Substitutions in a nanobody against an Algoriphagus PIN-domain protein

Our target is a predicted nucleic acid-binding protein from Algoriphagus that contains a PIN domain.

The target sequence: MVKIFLDTNVILDLLGKREPFYEDAKLFLNLHSNGLARLQIAESSLGNLYYLAFNVYKLEYSEFTLSEFITVCDILSAGKEVIYKSLNSNFKDKEDALQYYTALVNRCDFLITRDKKDFKYADEIPVISPKEFFAN

The starting nanobody, numbered sequentially along its chain: QVQLVESGGGLVQAGGSLRLSCAASGSISGIIFMGWYRQAPGKQRDFLAVIDSDGNTLYADSVKGRFTISRDNAKNTAYLQMNSLKVEDTAVYYCAALQLRRRLYRYWGQGTQVTVSS

Structure prediction before any mutation:
Amino acid sequence: MVKIFLDTNVILDLLGKREPFYEDAKLFLNLHSNGLARLQIAESSLGNLYYLAFNVYKLEYSEFTLSEFITVCDILSAGKEVIYKSLNSNFKDKEDALQYYTALVNRCDFLITRDKKDFKYADEIPVISPKEFFAN
Amino acid sequence: QVQLVESGGGLVQAGGSLRLSCAASGSISGIIFMGWYRQAPGKQRDFLAVIDSDGNTLYADSVKGRFTISRDNAKNTAYLQMNSLKVEDTAVYYCAALQLRRRLYRYWGQGTQVTVSS
Repeated sequence: MVKIFLDTNVILDLLGKREPFYEDAKLFLNLHSNGLARLQIAESSLGNLYYLAFNVYKLEYSEFTLSEFITVCDILSAGKEVIYKSLNSNFKDKEDALQYYTALVNRCDFLITRDKKDFKYADEIPVISPKEFFAN
Repeated sequence: QVQLVESGGGLVQAGGSLRLSCAASGSISGIIFMGWYRQAPGKQRDFLAVIDSDGNTLYADSVKGRFTISRDNAKNTAYLQMNSLKVEDTAVYYCAALQLRRRLYRYWGQGTQVTVSS
């Protein structure tokens, strides 16, 4: 069963039903429910997700929606070594680095993001968009 | 280096059935998904069904209950059984494979025409 790591923006597309991206993002839930994939999220991303969902976007029913999403995900730990790797990386956004190295040490098969440019230094696991993953 | 060859397309009356085959050859190790898509004239390519190496399947809502994807791992072949065909199912049908090695690769067949007449 493939391990699919979702970046924060893809999760926000799903939770906030943000069109046009929501249609592809929700298909990851369908892959999980049909036994084709396990969905992966970094524990370190949850603080950012809380802040963005509750304070920036103020998504309706965010508590319920986030709780349902967490139920279907594997929550991945980073640890000190991952934090050091992310801080010392060439990534412009160190939060993106933290996500990537969390996915890498937990042996995720893919990292899913809408903006592959943000992950241009990620060369150990495939980085691919939701649209590319499903529409090809 | 994966080649996909579709077969089984053709002309069929509405309400009829057709079975498509997709044979994979070449460096086939690491194929995680095989699937079917279709493209009608002037429309974008639509996802239909996908199957993994363990036989788990996912269907688009538009074909759920009418289409069945299966695979024969010994022959490296995926099948699409299409029942209760409608004129709206007229399209070119494409097989696809997703391969995971050090990188992710997606391969497409050349397509096979399915035409459903009323």

Every structure and every change in binding here is a computer prediction, not a measurement.

We begin with R106A, and the modelled interaction gets much weaker than in the starting design, our first reference. Arg106, in the nanobody's CDR3, hydrogen-bonds to the backbone of the target's Phe133. Alanine has no side-chain donor, and the mutant finds no reliable placement on the target. The long polar side chain may therefore serve as an anchor.

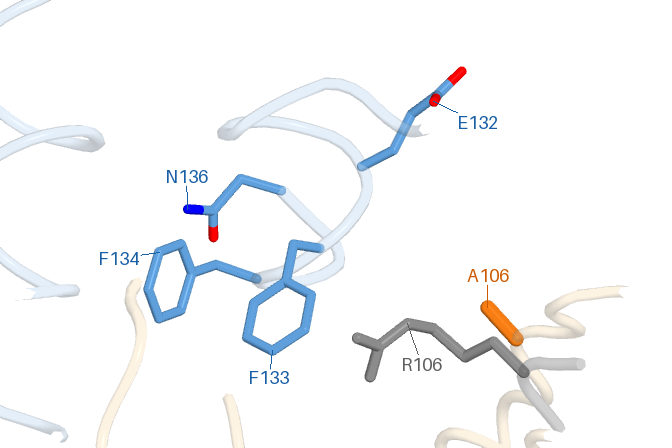
R106A near target Glu132, Phe133, Phe134 and Asn136, with the old side chain gray, the new one orange and target residues blue. Only one of the repeated predictions is pictured each time, with dashes for its possible hydrogen bonds; the text goes by what most predictions agree on, which may be fewer bonds.

Over in CDR2, D52W makes the modelled interaction far weaker. Asp52 only grazes the target's loop at Gly35 and Leu36, yet with tryptophan there the predicted arrangement becomes uncertain. Perhaps the large ring does not fit, or the aspartate helps shape its own loop.

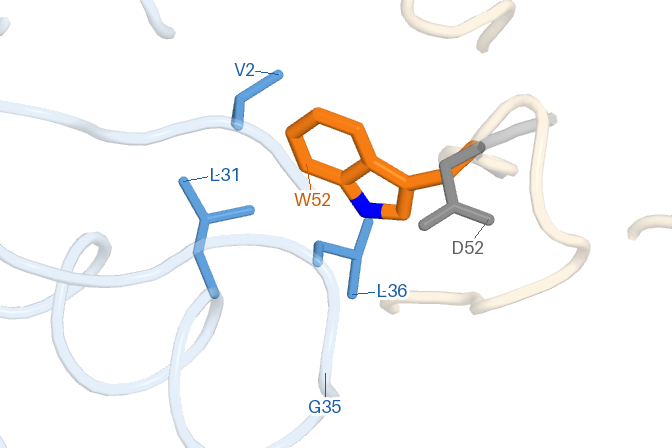
D52W overlaid on the reference pose, near target Val2, Leu31, Gly35 and Leu36.

With D52V, the modelled interaction weakens sharply, again leaving no dependable pose. Valine is close to aspartate in size, so bulk alone is an unlikely explanation. It is also branched and nonpolar, and I would infer that shape or polarity matters beside the target's Gly35 and Leu36.

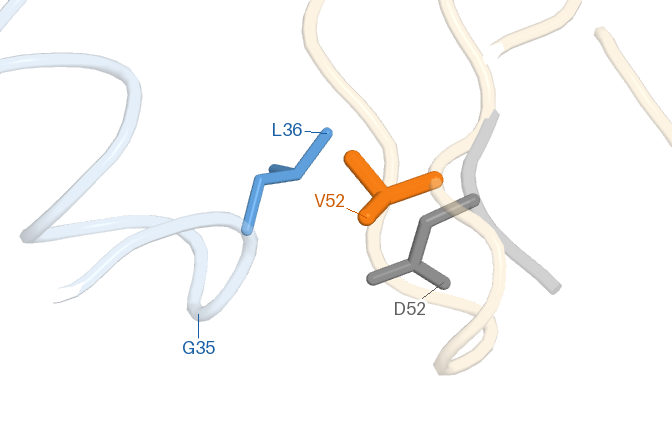
D52V overlaid on the reference pose, beside target Gly35 and Leu36.

T57A, also in CDR2, gives a stronger modelled interaction. Threonine lightly brushes the target's Asn34 and Leu36, and the smaller alanine does the same, so the contacts do not explain the gain. This mutant becomes the reference.

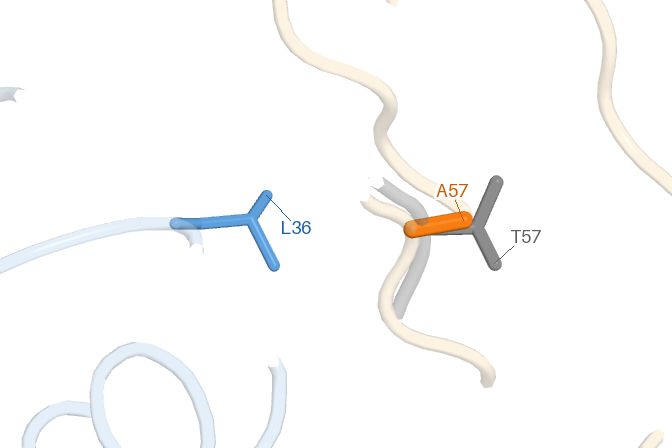
T57A beside target Leu36.

Now take D52S+L100E, for which the modelled interaction gets weaker. Ser52 rests against the target's Leu36, which aspartate only skimmed. In CDR3, Leu100 lay against target Asp109, Phe110 and Pro126; glutamate keeps Phe110 but brings a negative charge close to Asp109. Repulsion is a plausible cause, although we cannot separate the two substitutions.

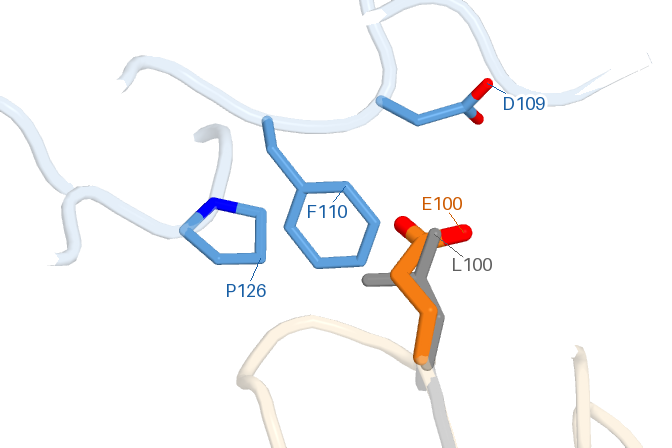
L100E among target Asp109, Phe110 and Pro126.

R102G leaves the modelled interaction essentially unchanged. This CDR3 arginine has only glancing contact with target Asp123 and Pro126, and glycine retains a slight touch on Pro126. Despite the nearby acid, the positive charge seems to contribute little. We keep the reference.

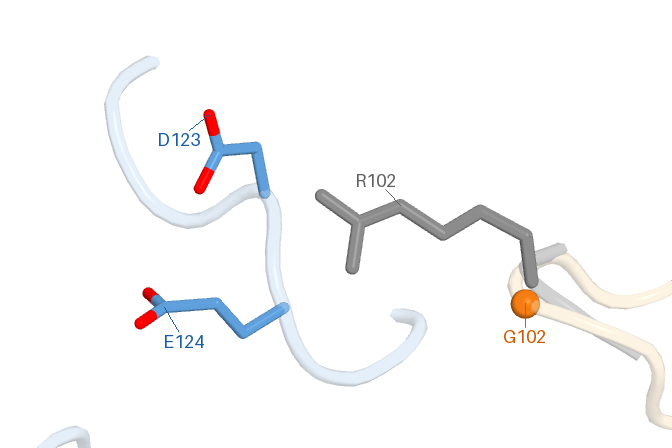
R102G near target Asp123 and Glu124.

For D52M+L100R, the modelled interaction is much weaker. Methionine puts a long nonpolar chain by the target's Gly35 and Leu36, while arginine replaces the leucine lying against Asp109, Phe110 and Pro126. You might expect arginine to pair with Asp109, but no trustworthy pose emerges. Since single substitutions at position 52 have been just as damaging, we cannot pin this on arginine.

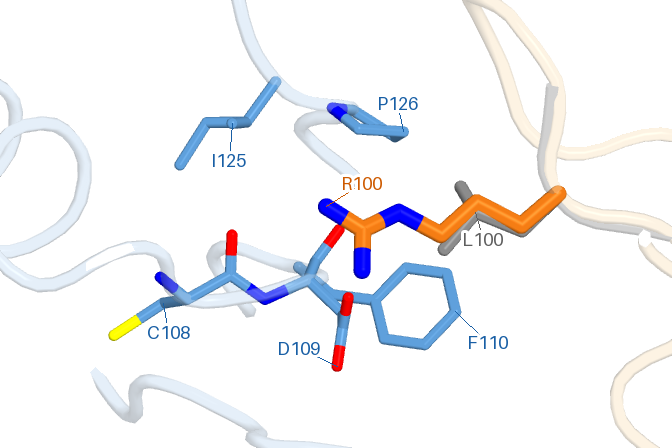
L100R overlaid on the reference pose, near target Asp109, Phe110 and Pro126.

L58R weakens the modelled interaction greatly. Leu58, in CDR2, sits against Asn30 and Leu31 on a target helix, and with arginine the nanobody has no convincing placement. The likely problem is a charged group where a nonpolar side chain covered the target's leucine.

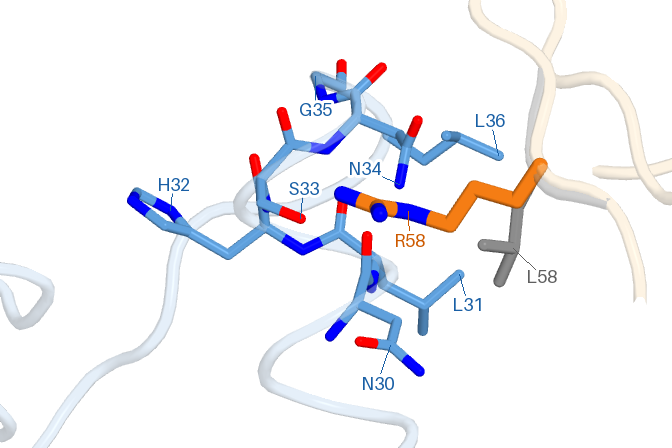
L58R overlaid on the reference pose, near target residues Asn30 through Leu36.

The pair N56Y+L104N brings a far weaker modelled interaction. In CDR2, Tyr56 still lies against target Gly35 and Leu36 but lacks asparagine's hydrogen bond to the Gly35 backbone. In CDR3, Leu104 covered target Phe110, Pro126 and Ile128, whereas Asn104 makes no lasting contact.

The neighbors rearrange too. The nanobody's Leu98 and Tyr105 pick up Phe110, and Tyr105 reaches Ile128, while its Ile32 loses Phe110 and Leu100 loses Pro126. This mutant alone cannot tell us which substitution does the damage.

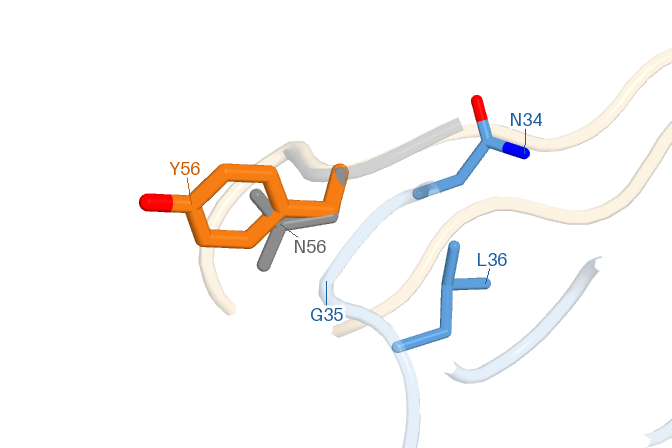
N56Y beside target Asn34, Gly35 and Leu36.

In CDR1, F33I leaves the modelled interaction much weaker. The reference's Phe33 touches target Val2, Leu36 and Phe133 at once, and with isoleucine the pose is no longer well defined. Both side chains are hydrophobic, so it probably takes the ring's breadth to bridge those residues.

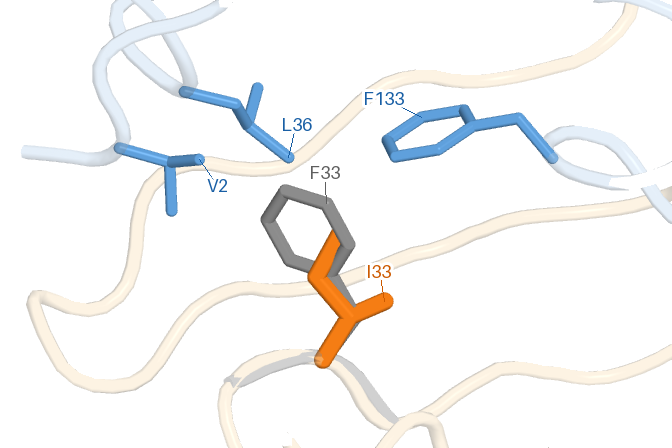
F33I overlaid on the reference pose, among target Val2, Leu36 and Phe133.

With I32M+R102K, the modelled interaction gets weaker. Met32, in CDR1, meets the same target strand residues as isoleucine, Val2 and Phe110. Lys102 gives up arginine's faint contacts, and the nanobody's Arg106 loses a hydrogen bond that the reference makes to the backbone of target Glu132. Because glycine was tolerated at 102, I suspect the more flexible methionine, though it is not tested alone.

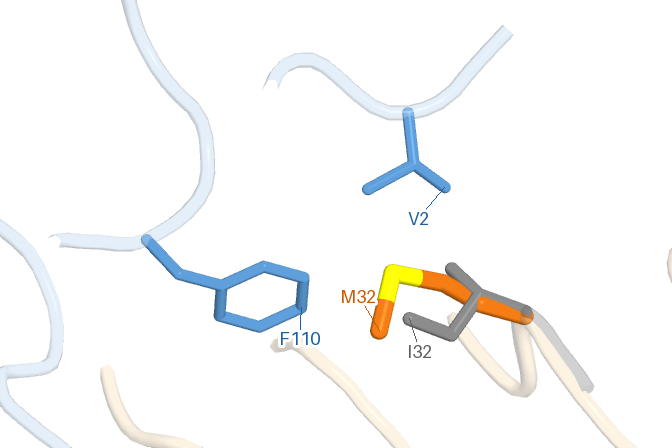
I32M beside target Val2 and Phe110.

L104S makes little difference to the modelled interaction, and the reference stays. Serine abandons leucine's contacts with target Phe110, Pro126 and Ile128, and we see the earlier rearrangement again. The nanobody's Leu98 and Tyr105 move onto Phe110, Tyr105 meets Ile128, Ile32 leaves Phe110, and Leu100 leaves Pro126. The new contacts may compensate for the lost ones. That points toward tyrosine as the trouble in N56Y+L104N, although serine and asparagine need not behave alike.

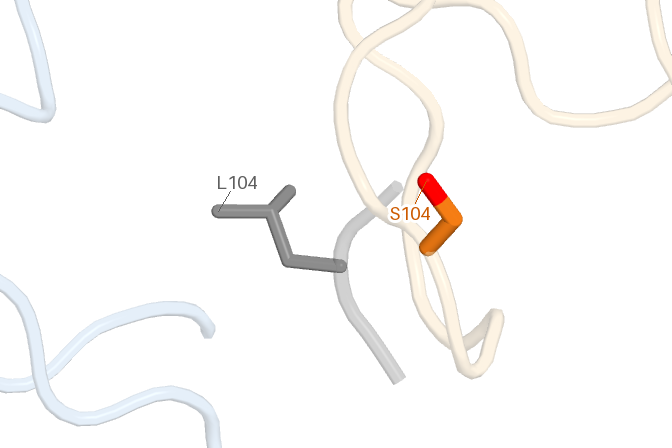
L104S with the earlier nanobody overlaid on the new pose, and no target residue close enough to draw.

When we make V50L+L104F, the modelled interaction gets stronger. In CDR2, Val50 just grazes target Leu36, and leucine extends that light touch to Leu31. Phe104 keeps the contacts with target Phe110, Pro126 and Ile128, while the nanobody's Leu98 eases away from Phe133. Larger hydrophobic side chains may cover these nonpolar surfaces more fully, but neither substitution can take the credit alone. Both go into the new reference.

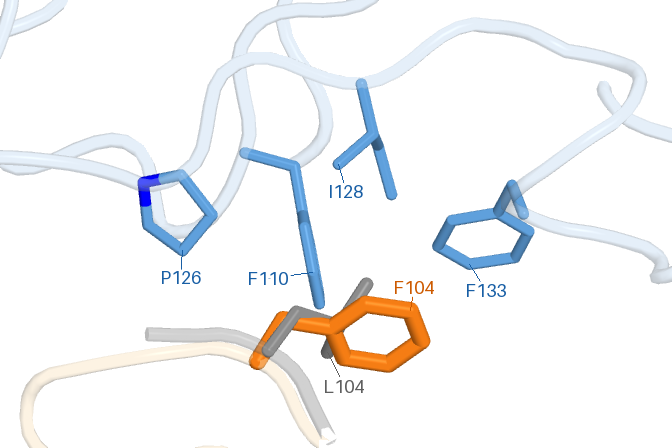
L104F among target Phe110, Pro126, Ile128 and Phe133.

L98M strengthens the modelled interaction. In the reference, this CDR3 leucine hardly reaches the target's Phe133, whereas methionine settles against it. The nanobody's Phe33 also gains contact with target Val2. A longer, flexible side chain plausibly closes the gap to the aromatic ring, and we carry Met98 forward in the reference.

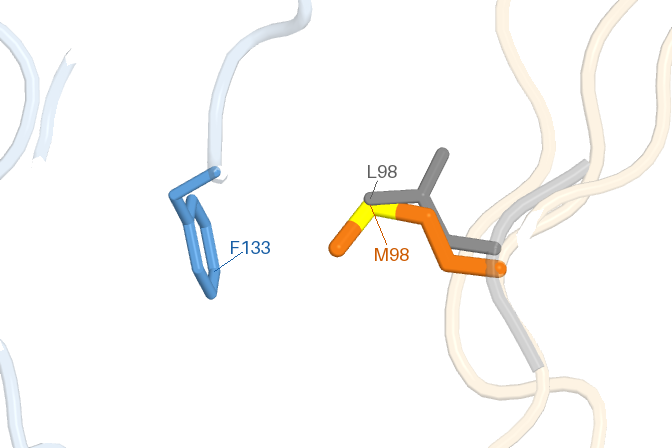
L98M beside target Phe133.

With L50D+N56Y, the modelled interaction becomes far weaker, and the nanobody cannot be placed with confidence. Aspartate puts a charge where Leu50 brushed the target's nonpolar Leu31 and Leu36. Tyrosine replaces the compact Asn56 against Gly35 and Leu36. Either could be responsible, though both mutants carrying Tyr56 have now fared badly.

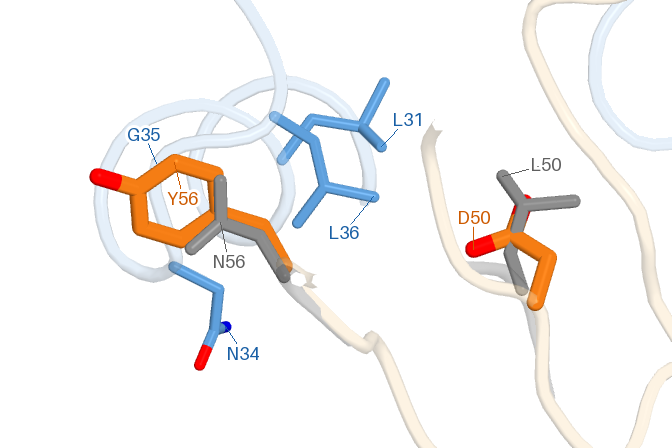
L50D+N56Y overlaid on the reference pose, near target Leu31, Asn34, Gly35 and Leu36.

For L58F, the modelled interaction holds about steady. The ring keeps leucine's contacts with target Asn30 and Leu31 and adds Leu27 and Leu36, while the nanobody's Asp52 loses the contact it has with Leu36 in the reference. The site appears to accept a larger hydrophobic residue without rewarding it, so Leu58 stays.

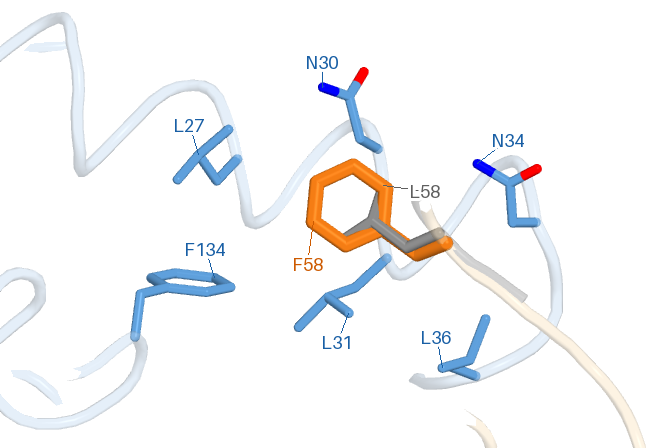
L58F among target Leu27, Asn30, Leu31, Asn34, Leu36 and Phe134.

L58E results in a weaker modelled interaction. Glutamate retains target Asn30 but loses Leu31, and the nanobody's framework Arg45 loses a hydrogen bond to the backbone of target Ala135. Both charges have now done worse here than leucine or phenylalanine, which suggests that Leu31 needs a nonpolar partner.

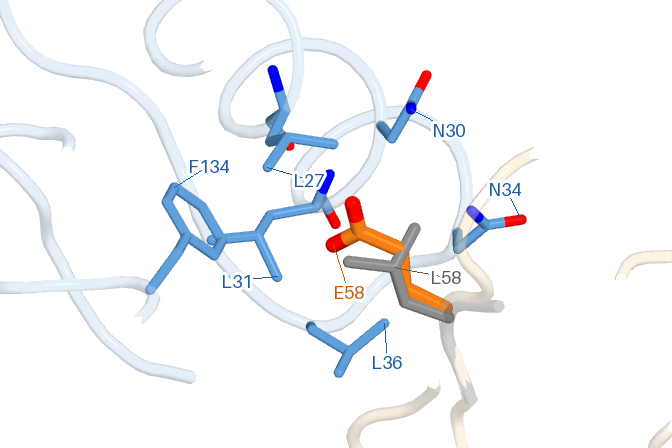
L58E among target Leu27, Asn30, Leu31, Asn34, Leu36 and Phe134.

With N56Q, the modelled interaction stays much the same, and we keep the reference. Glutamine still rests against target Gly35 and Leu36 but does not make asparagine's hydrogen bond to the Gly35 backbone. That bond therefore looks dispensable. If tyrosine harmed the earlier pairs, its bulk is the likelier reason.

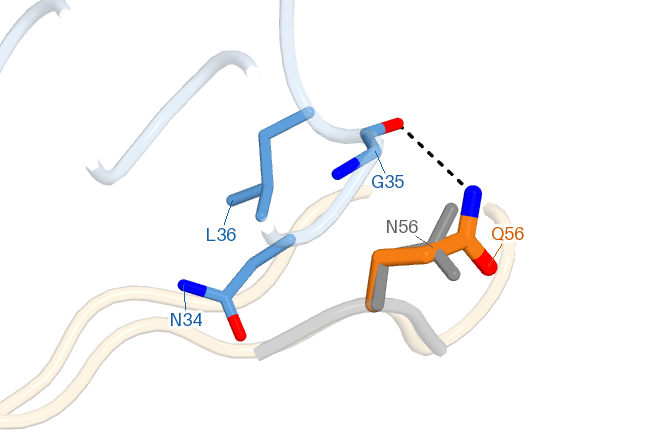
N56Q beside target Asn34, Gly35 and Leu36.

The best design, then, carries V50L+T57A+L98M+L104F. Its modelled interaction is far stronger than the starting nanobody's, and its interface is predicted with confidence.

Here is its sequence: QVQLVESGGGLVQAGGSLRLSCAASGSISGIIFMGWYRQAPGKQRDFLALIDSDGNALYADSVKGRFTISRDNAKNTAYLQMNSLKVEDTAVYYCAAMQLRRRFYRYWGQGTQVTVSS

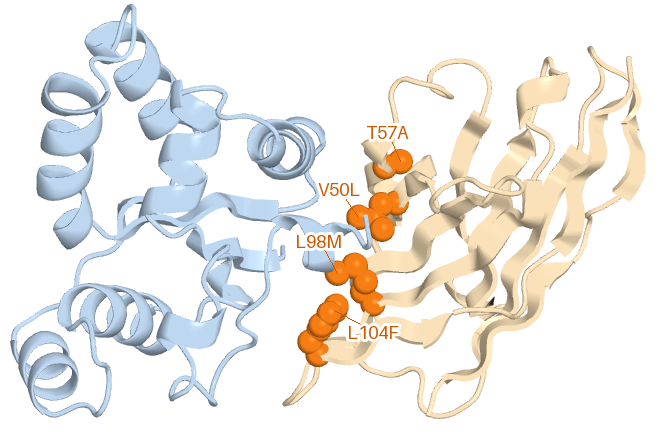
The whole final complex, with the target pale blue, the nanobody pale orange and the side chains that differ from the start as orange spheres.

So what does this target want? The predictions favor hydrophobic coverage of its nonpolar surface. The nanobody's aromatic Phe33 bridges target Val2, Leu36 and Phe133, with Ile32 against Val2 and Phe110 and Met98 reaching Phe133. Leu100 and Phe104 cover target Phe110 and Pro126, and Phe104 also reaches Ile128. Phenylalanine there helps in combination with Leu50, although serine is tolerated. Position 58 suits leucine or phenylalanine against target Leu31.

Among polar residues, the predictions favor keeping Arg106, which hydrogen-bonds to the backbone of target Glu132 and Phe133. Framework Tyr37 and Arg45 bond to the backbone of target Phe134 and Ala135, respectively, though neither was varied. Around the target's Gly35 and Leu36, the preference is for aspartate at nanobody position 52, either asparagine or glutamine at 56, and alanine over threonine at 57.

The predictions argue against a charge at nanobody position 58, tryptophan or valine at 52, isoleucine at 33 and alanine at 106. With less certainty, because they appear only in pairs, they also disfavor methionine at 32, aspartate at 50, tyrosine at 56 and a charge at 100, particularly an acid facing the target's Asp109.